Mutating a nanobody against a BrnT family toxin

The site on this bacterial BrnT family toxin mixes acidic side chains with aromatic and aliphatic ones, spread over strands, loops and a short piece of helix. A binder has to cover the greasy surface without stranding the nearby carboxylates and backbone groups, which need polar partners once water is displaced. The binder here is a nanobody (VHH).

Target sequence: MFYEWDDSKAQVNAIKHGVEFKKIGQFDWDTAVVDLDHRKDFVESRYIAAGYIKDRLHIAVFTIRDENVSLIGLLKANSREIKRYEKKT

Starting nanobody: QVQLQESGGGLVQAGGSLRLSCAASGITRSYSIAAWYRQTPGKQRERIAIILRSGRDGYVDSVKGRFTISRDDAKNTMYLQMNSLIPEDTAVYYCNLAVLRKYRPEAFWGRGTQVTVSS

Predicted structure:
């Protein structure tokens, strides 16, 4: 299993959202809800996952590149995103 | 070790149909994302269809209405039903599975199956 990311995007994400990309290593995929990124054309091949890091729901935006999860964004979920997750689980 | 095997490719006349299968072996749980890609020589592999664990699917515009992705979780197999084939669909077709597990997300690729559509 491998995660990859662009270091400049990780830095922007940490400033904007207060979450370091390395935290993705603690992301609970077993209970995550994965969906298509509805803001992007299908060609962009992006996914959105709602899942826990410890006791806090996060949103991960990612692609699959080769055999890796290529991380694009990671942020704490807002209340609307939490409600959507709870409806789907 | 997980292995993916595509089957169902071959030569077909324009207007015809094929059904591709992707059988996964060595997998201990259902995949989270399943996708079909295709590639012509000298071009990058492109994603043409996906299906999520929820059953939600998606397609690139060039195949919408003609291709259908489906899954059989009991057999760990996914399918691509390809109807109304045109010569532009000629490519090597690959299946791709993502098994997103706690602390161990992994993605796997098949070896590919050739589809050739003649006029």
């Amino acid at each position: 299993m491998f995660y990859e990311w662009d270091d400049s995007k990780a830095q922007v994400n940490a400033i904007k959202h207060g979450v370091e990309f390395k935290k993705i290593g603690q992301f609970d995929w077993d209970t995550a809800v994965v969906d298509l990124d509805h803001r992007k054309d299908f060609v962009e091949s992006r996914y959105i996952a709602a899942g826990y890091i410890k006791d806090r729901l996060h949103i991960a935006v990612f692609t699959i590149r080769d055999e890796n999860v290529s991380l694009i964004g990671l942020l704490k979920a807002n209340s609307r995103e939490i409600k959507r997750y709870e409806k789907k689980t | 070790q997980v292995q993916l095997q595509e089957s169902g490719g071959g030569l077909v006349q324009a207007g015809g149909s094929l059904r591709l299968s992707c059988a996964a072996s060595g997998i201990t749980r259902s995949y989270s994302i399943a996708a079909w890609y295709r590639q012509t020589p000298g071009k990058q592999r492109e994603r043409i269809a996906i299906i999520l664990r929820s059953g939600r699917d998606g397609y690139v515009d060039s195949v919408k209405g003609r291709f259908t992705i489906s899954r059989d979780d009991a057999k760990n197999t996914m399918y691509l039903q390809m109807n109304s084939l045109i010569p532009e669909d000629t490519a090597v077709y690959y299946c791709n599975l993502a098994v997103l597990r706690k602390y161990r997300p992994e993605a796997f690729w098949g070896r590919g199956t050739q589809v050739t559509v003649s006029s």

All structures and effects on binding are computed, not measured, and rest on a structure prediction model's assessment of the interface. Residues are numbered sequentially along each chain, not by an antibody scheme. Each variant is a single mutation of the running best, which is at first the starting nanobody.

1. P105I changes a CDR3 proline that rests against target Y3, W29 and V69. Computed binding goes up, and this variant becomes the running best. The isoleucine keeps W29 and V69, trades Y3 for target M1 and F62, and forms a backbone hydrogen bond with M1. Binder R101 and Y103 also gain backbone hydrogen bonds, while binder I33, R47 and A98 give up contacts. Proline has no amide hydrogen and restricts the chain, so replacing it may help the loop pair with the target while filling the hydrophobic patch.

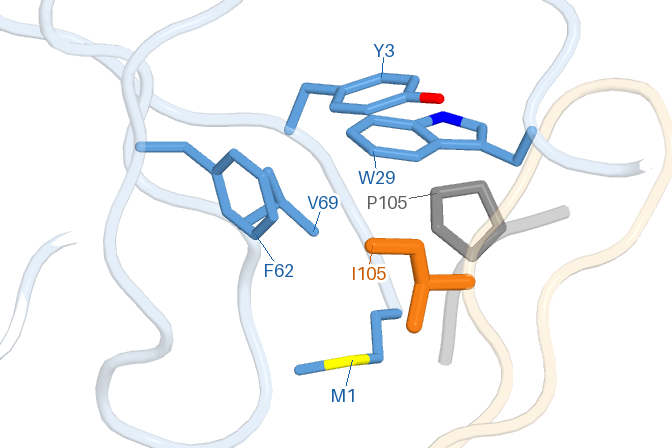
P105I beside target M1, Y3, W29, F62 and V69, with the old side chain gray, the new one orange and target residues blue. In every panel, a dashed line is a polar contact in that particular model; some don't hold up in repeat predictions, and the text doesn't count them.

2. K102N replaces a CDR3 lysine that lies against target D28, forms a salt bridge with it, and pairs with the backbone of target W29. Predicted affinity is lower, so the lysine stays. The asparagine hydrogen-bonds to target D28, W29 and D30, but the backbone bonds recently gained by binder R101 and Y103 disappear. In this background, the new polar contacts may come at the expense of the loop's fit.

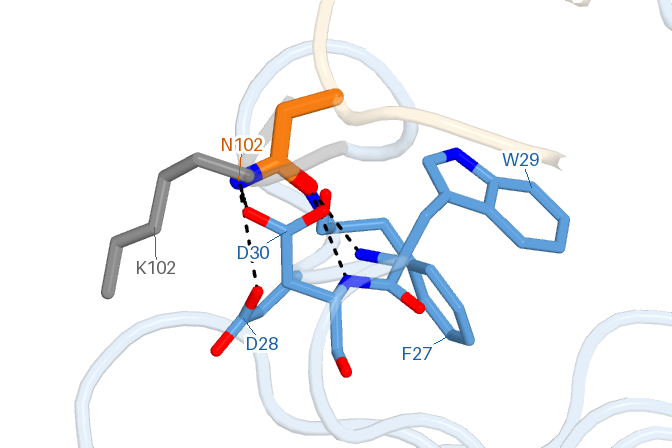
K102N with target F27, D28, W29 and D30.

3. R56S shortens a CDR2 arginine that forms a salt bridge with target D35, touches L36 and H38, and hydrogen-bonds to H38. Predicted binding is much weaker, and the mutation is dropped. Serine only grazes D35. Binder L52 also leaves target Y47, and binder R101 and I105 lose backbone bonds to target W29 and M1, respectively. Because the changes extend into CDR3, the cost may reflect a wider shift of the interface and cannot be assigned to the salt bridge alone.

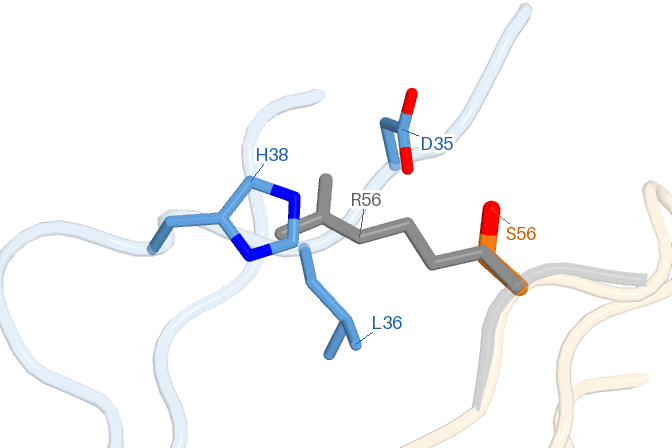
R56S with target D35, L36 and H38.

4. Y31R replaces a CDR1 tyrosine that has no consistent contact with the target. The mutation is expected to enhance affinity, and it joins P105I in the running best. The arginine hydrogen-bonds to the backbone of target D30 and A32, while binder I50 loses contact with target Y47. A long side chain tipped with hydrogen-bond donors probably reaches carbonyls that tyrosine leaves unused, and its positive charge may suit this acidic loop.

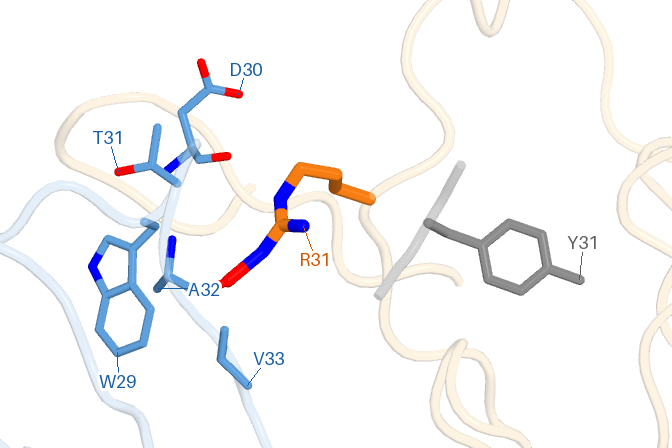
Y31R alongside target W29, D30, T31, A32 and V33.

5. L52A trims a CDR2 leucine that sits against target D35. Computed binding goes down, and leucine is retained. Alanine still touches D35, and the surroundings adjust: binder S54 hydrogen-bonds to D35, binder I50 regains target Y47, and binder R47 switches its hydrogen bond from target Y47 to T63. A methyl group likely covers too little surface for these adjustments to compensate.

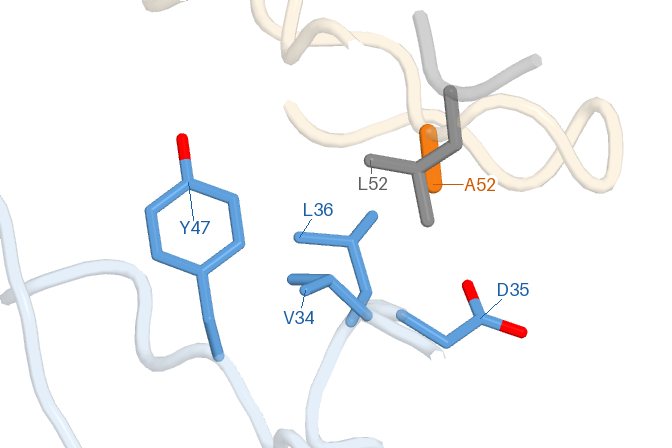
L52A with target V34, D35, L36 and Y47.

6. K102N is tried again, now with binder R31 present. The lysine still has its salt bridge to target D28 and its backbone bond to target W29. Predicted affinity is about the same, and the running best stands. The asparagine's backbone bonds to target W29 and D30. Binder R101 again loses its backbone bonds and R31 loses its bond to D30, but binder Y103 gains target F27 and D28, and binder R104 bonds to the backbone of target M1. These gains may offset the losses, so the cost of this mutation seems to depend on the background.

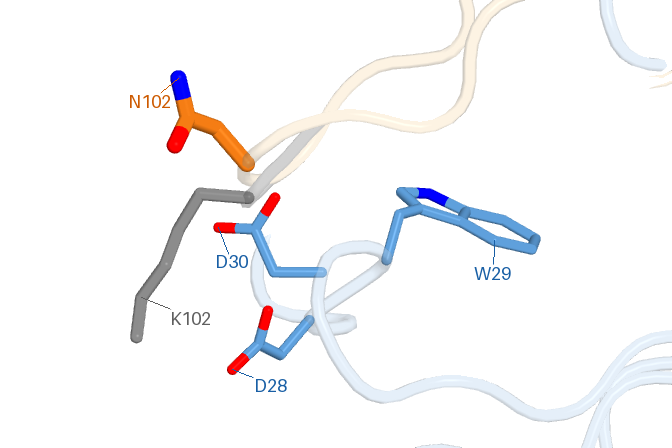
K102N with target D28, W29 and D30.

7. S54T adds a methyl group to a CDR2 serine that makes no lasting target contact. Computed binding is essentially unchanged, and serine stays. Threonine also stays clear of the target, which probably explains why the swap matters so little.

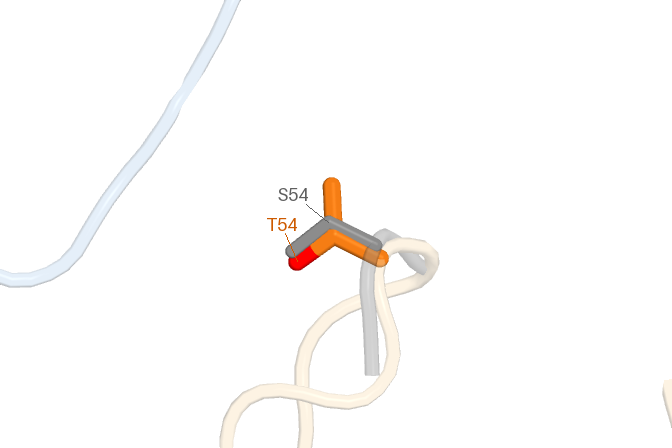
S54T, with no target residue near enough to draw.

8. D57N neutralizes a CDR2 aspartate that only brushes target L36. Predicted binding holds level, so the mutation is not carried forward. Asparagine makes the same glancing contact. Removing a negative charge could in principle help against an acidic site, but this position appears too peripheral for that.

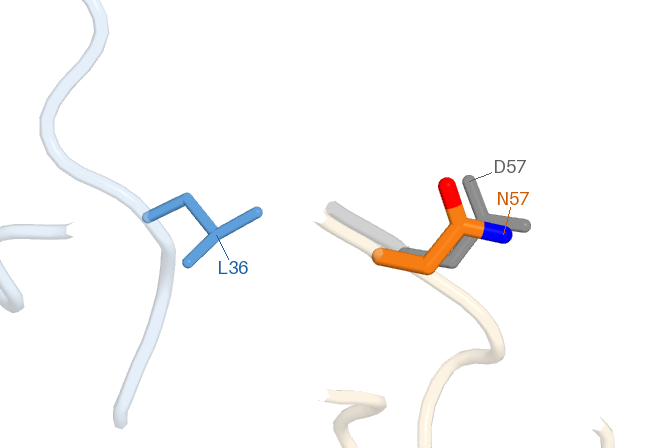
D57N near target L36.

9. I105L moves the branch point of the CDR3 side chain that contacts target M1, W29, F62 and V69. There is no clear change in predicted affinity, and isoleucine remains. Leucine loses F62 but keeps the other contacts and the backbone bond to M1, while binder R47 gains a bond to the backbone of target S45. The patch seems to accept either aliphatic shape, and both residues have the backbone amide hydrogen that proline lacks.

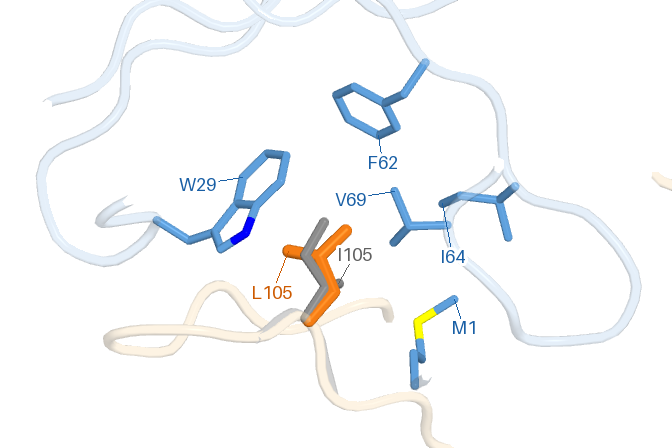
I105L among target M1, W29, F62, I64 and V69.

10. R31I puts a branched hydrocarbon in place of the CDR1 arginine that bonds to the backbone of target D30 and A32. Computed binding falls sharply, and arginine is kept. Isoleucine finds no stable partner, and the pose shifts: binder I105 loses its backbone bond to target M1, A107 leaves M1, and W109 loses its bond to target E67. New contacts from binder I33 and R47 evidently do not make up for this. Like tyrosine, isoleucine fails to engage the target loop, which suggests that arginine's reach and donor groups help set the nanobody's position.

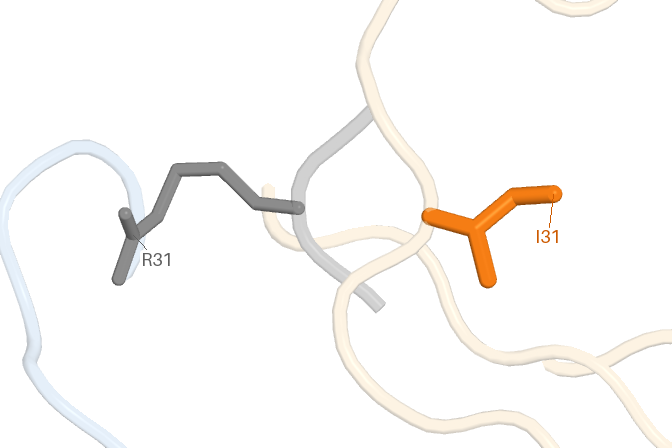
R31I, with the old binder laid onto the new pose and no target residue near enough to draw.

11. R56A removes most of the CDR2 arginine, which here pairs with target D35, touches L36 and hydrogen-bonds to H38. Predicted affinity is about unchanged, and the running best keeps arginine. Alanine retains only L36, and binder Y103 gains target F27. The salt bridge therefore looks dispensable in this background. R56S was made before Y31R, so the contrast could come from the added CDR1 contact or from the difference between alanine and serine; these variants do not separate the two.

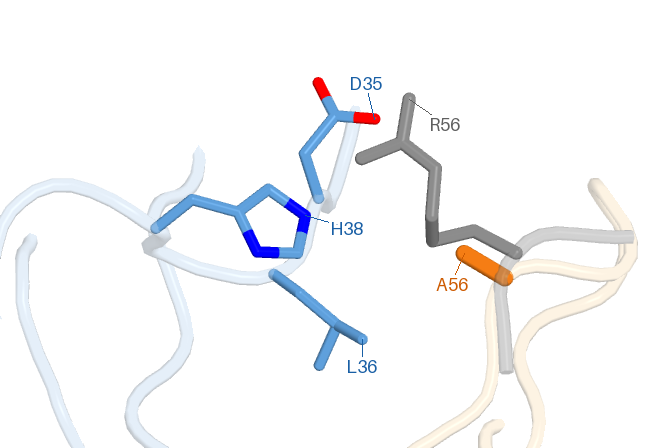
R56A with target D35, L36 and H38.

12. L100N exchanges a CDR3 leucine lying against target W29 for a polar residue of similar size. The mutation is expected to reduce affinity greatly and is set aside. Asparagine still touches W29 and adds a hydrogen bond to its backbone, and binder I50 regains target Y47, so the contacts alone do not explain the drop. A plausible cause is that burying an amide beside the tryptophan costs more in lost hydration and hydrophobic contact than the new bond returns.

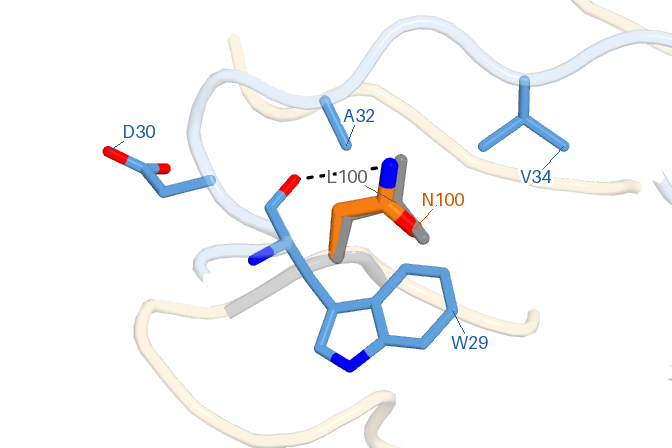
L100N with target W29, D30, A32 and V34.

13. Y103D replaces a CDR3 tyrosine that leans on target Q26 and bonds through its backbone to target Y3. Predicted binding is weaker, so tyrosine stays. Aspartate preserves the backbone bond but no longer touches Q26. The loss of the ring's broad surface is a likely cause, and a negative charge near the target's acidic loop may add to it.

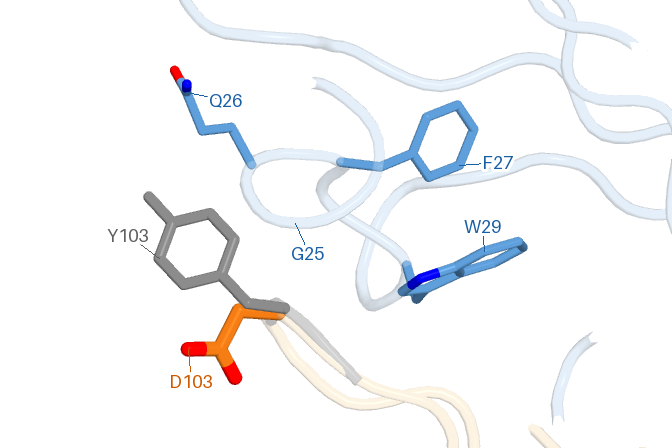
Y103D with target G25, Q26, F27 and W29.

14. K102R keeps the positive charge of the CDR3 lysine that pairs with target D28 and bonds to the backbone of target W29. Computed binding stays about where it was, and the mutation is not adopted. Arginine only skims target D28 and D30, without the salt bridge or backbone bond, while binder W109 settles against target E67. As with the second K102N variant, the salt bridge does not appear essential in this background.

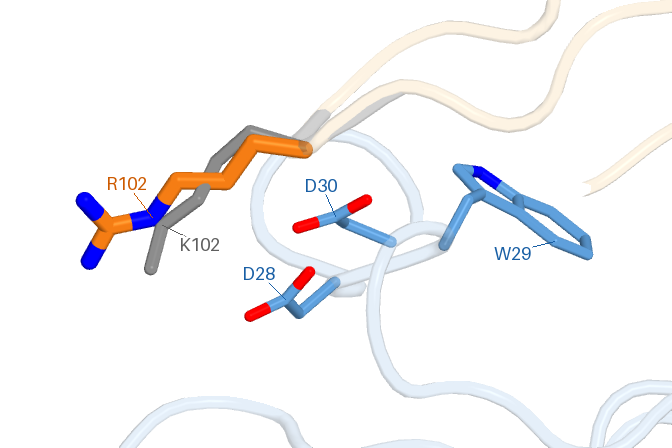
K102R with target D28, W29 and D30.

15. R101L changes a CDR3 arginine whose backbone hydrogen-bonds to that of target W29 and D30. Little effect on affinity is expected, and arginine remains. Leucine makes the same bonds. Since these involve only main-chain atoms, the side chain's charge probably contributes little.

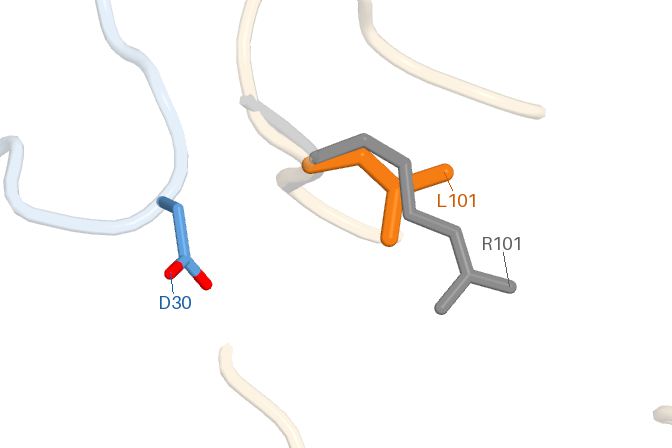
R101L next to target D30.

16. L100M offers a longer, more flexible side chain where the CDR3 leucine meets target W29. Predicted affinity is similar, leaving the running best as it is. Methionine keeps W29 and also reaches target V34. Taken with L100N, this suggests that the position needs nonpolar character more than one exact shape.

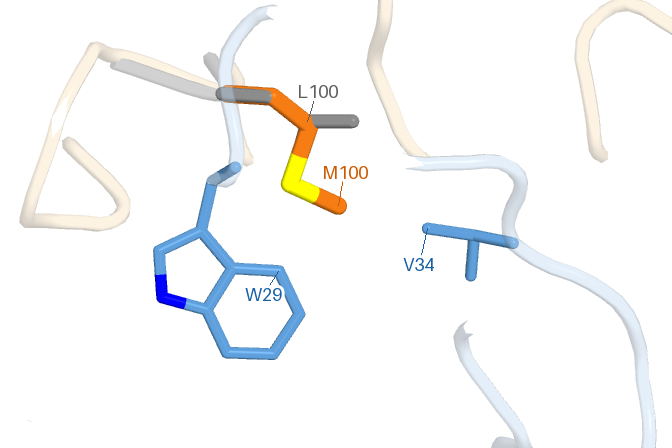
L100M with target W29 and V34.

17. A107S adds a hydroxyl to a CDR3 alanine in contact with target M1. Computed binding shows no real change, and alanine is kept. Serine holds on to M1 and gains a hydrogen bond to target E67. That bond may simply replace ones that both groups would otherwise make with water.

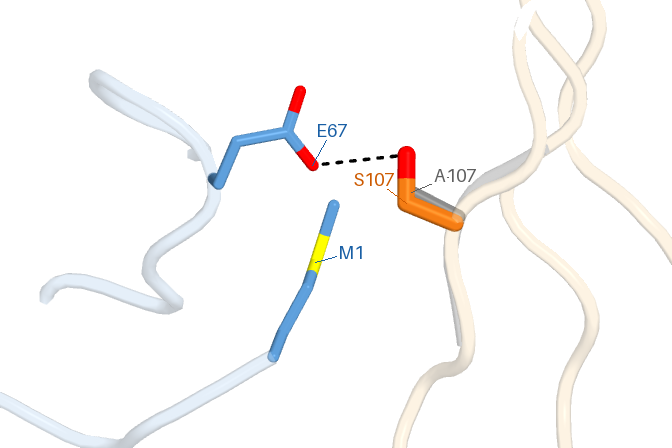
A107S with target M1 and E67.

18. R101V places a short, β-branched residue at the CDR3 position that pairs with the backbone of target W29 and D30. Predicted binding is neither clearly stronger nor weaker, so the mutation is left out. Valine preserves the pairing, as leucine does, which supports the inference that this position works through its main chain.

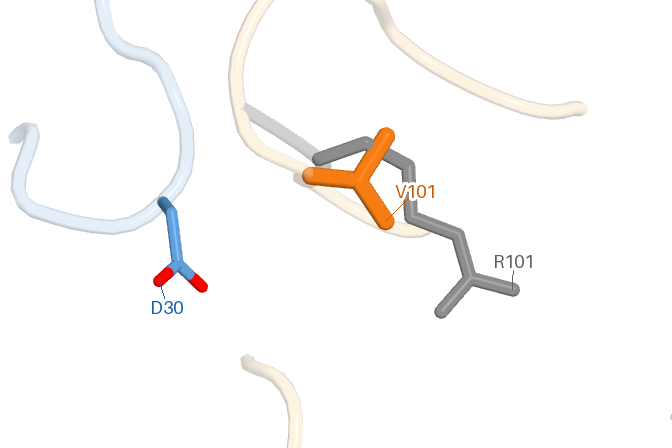
R101V next to target D30.

19. Y103F removes the hydroxyl from the CDR3 tyrosine that contacts target Q26 and makes a backbone bond to target Y3. Predicted affinity is much the same, and tyrosine is retained. Phenylalanine keeps these interactions and adds packing and a backbone bond with target F27, while binder R31 gains a bond to the backbone of target W29. Alongside Y103D, this points to the ring as the useful part of the side chain.

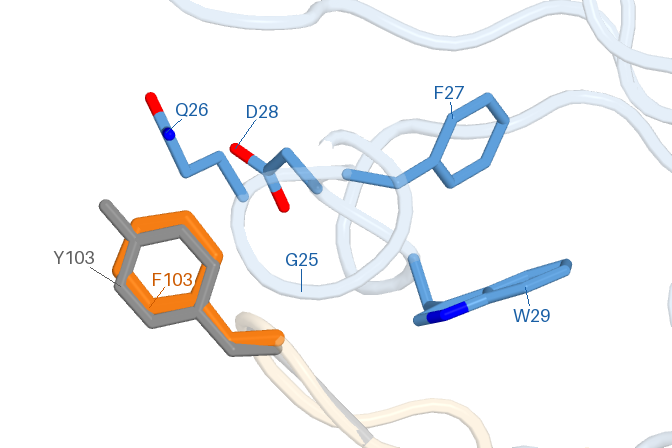
Y103F with target G25, Q26, F27, D28 and W29.

The best design overall carries P105I and Y31R. Its predicted binding is much stronger than that of the starting nanobody, and its interface is modelled with confidence.

Final nanobody: QVQLQESGGGLVQAGGSLRLSCAASGITRSRSIAAWYRQTPGKQRERIAIILRSGRDGYVDSVKGRFTISRDDAKNTMYLQMNSLIPEDTAVYYCNLAVLRKYRIEAFWGRGTQVTVSS

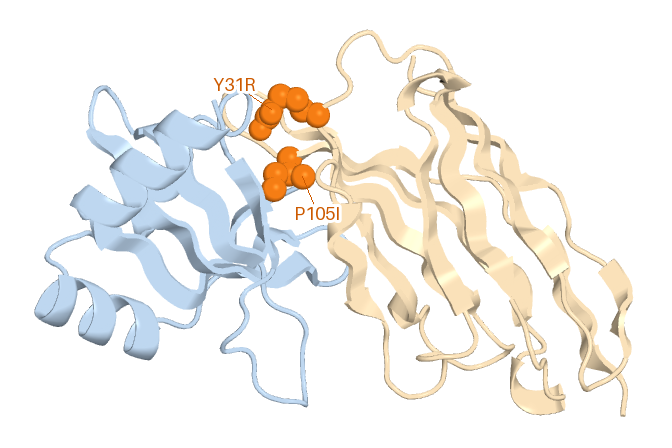
The whole final complex, with the target pale blue, the binder pale orange and the side chains from Y31R and P105I as orange spheres.

The predictions favor a CDR3 that pairs with the target's backbone at M1, W29 and D30 while covering the hydrophobic surface around W29. Binder position 105 does better with isoleucine or leucine than with proline, position 100 suits leucine or methionine, and position 103 suits an aromatic ring with or without a hydroxyl. In CDR1, arginine is favored at 31, where it reaches the backbone of target D30 and A32. In CDR2, leucine at 52 supplies bulk against target D35.

Other binder positions look more permissive. Position 101 accepts arginine, leucine or valine, and conservative changes at 54, 57 and 107 leave computed binding level. The salt bridges from binder R56 and K102 can each be lost once R31 is present, but keeping both residues is the cautious choice, since R56S and K102N lower predicted affinity in the earlier background.

The changes to avoid, according to the predictions, are isoleucine at 31, a polar amide at 100, a carboxylate at 103 and truncation to alanine at 52. An added hydrogen bond does not by itself raise predicted affinity: the modelled site favors donors that reach unused backbone groups while the nonpolar cover over target W29 stays intact.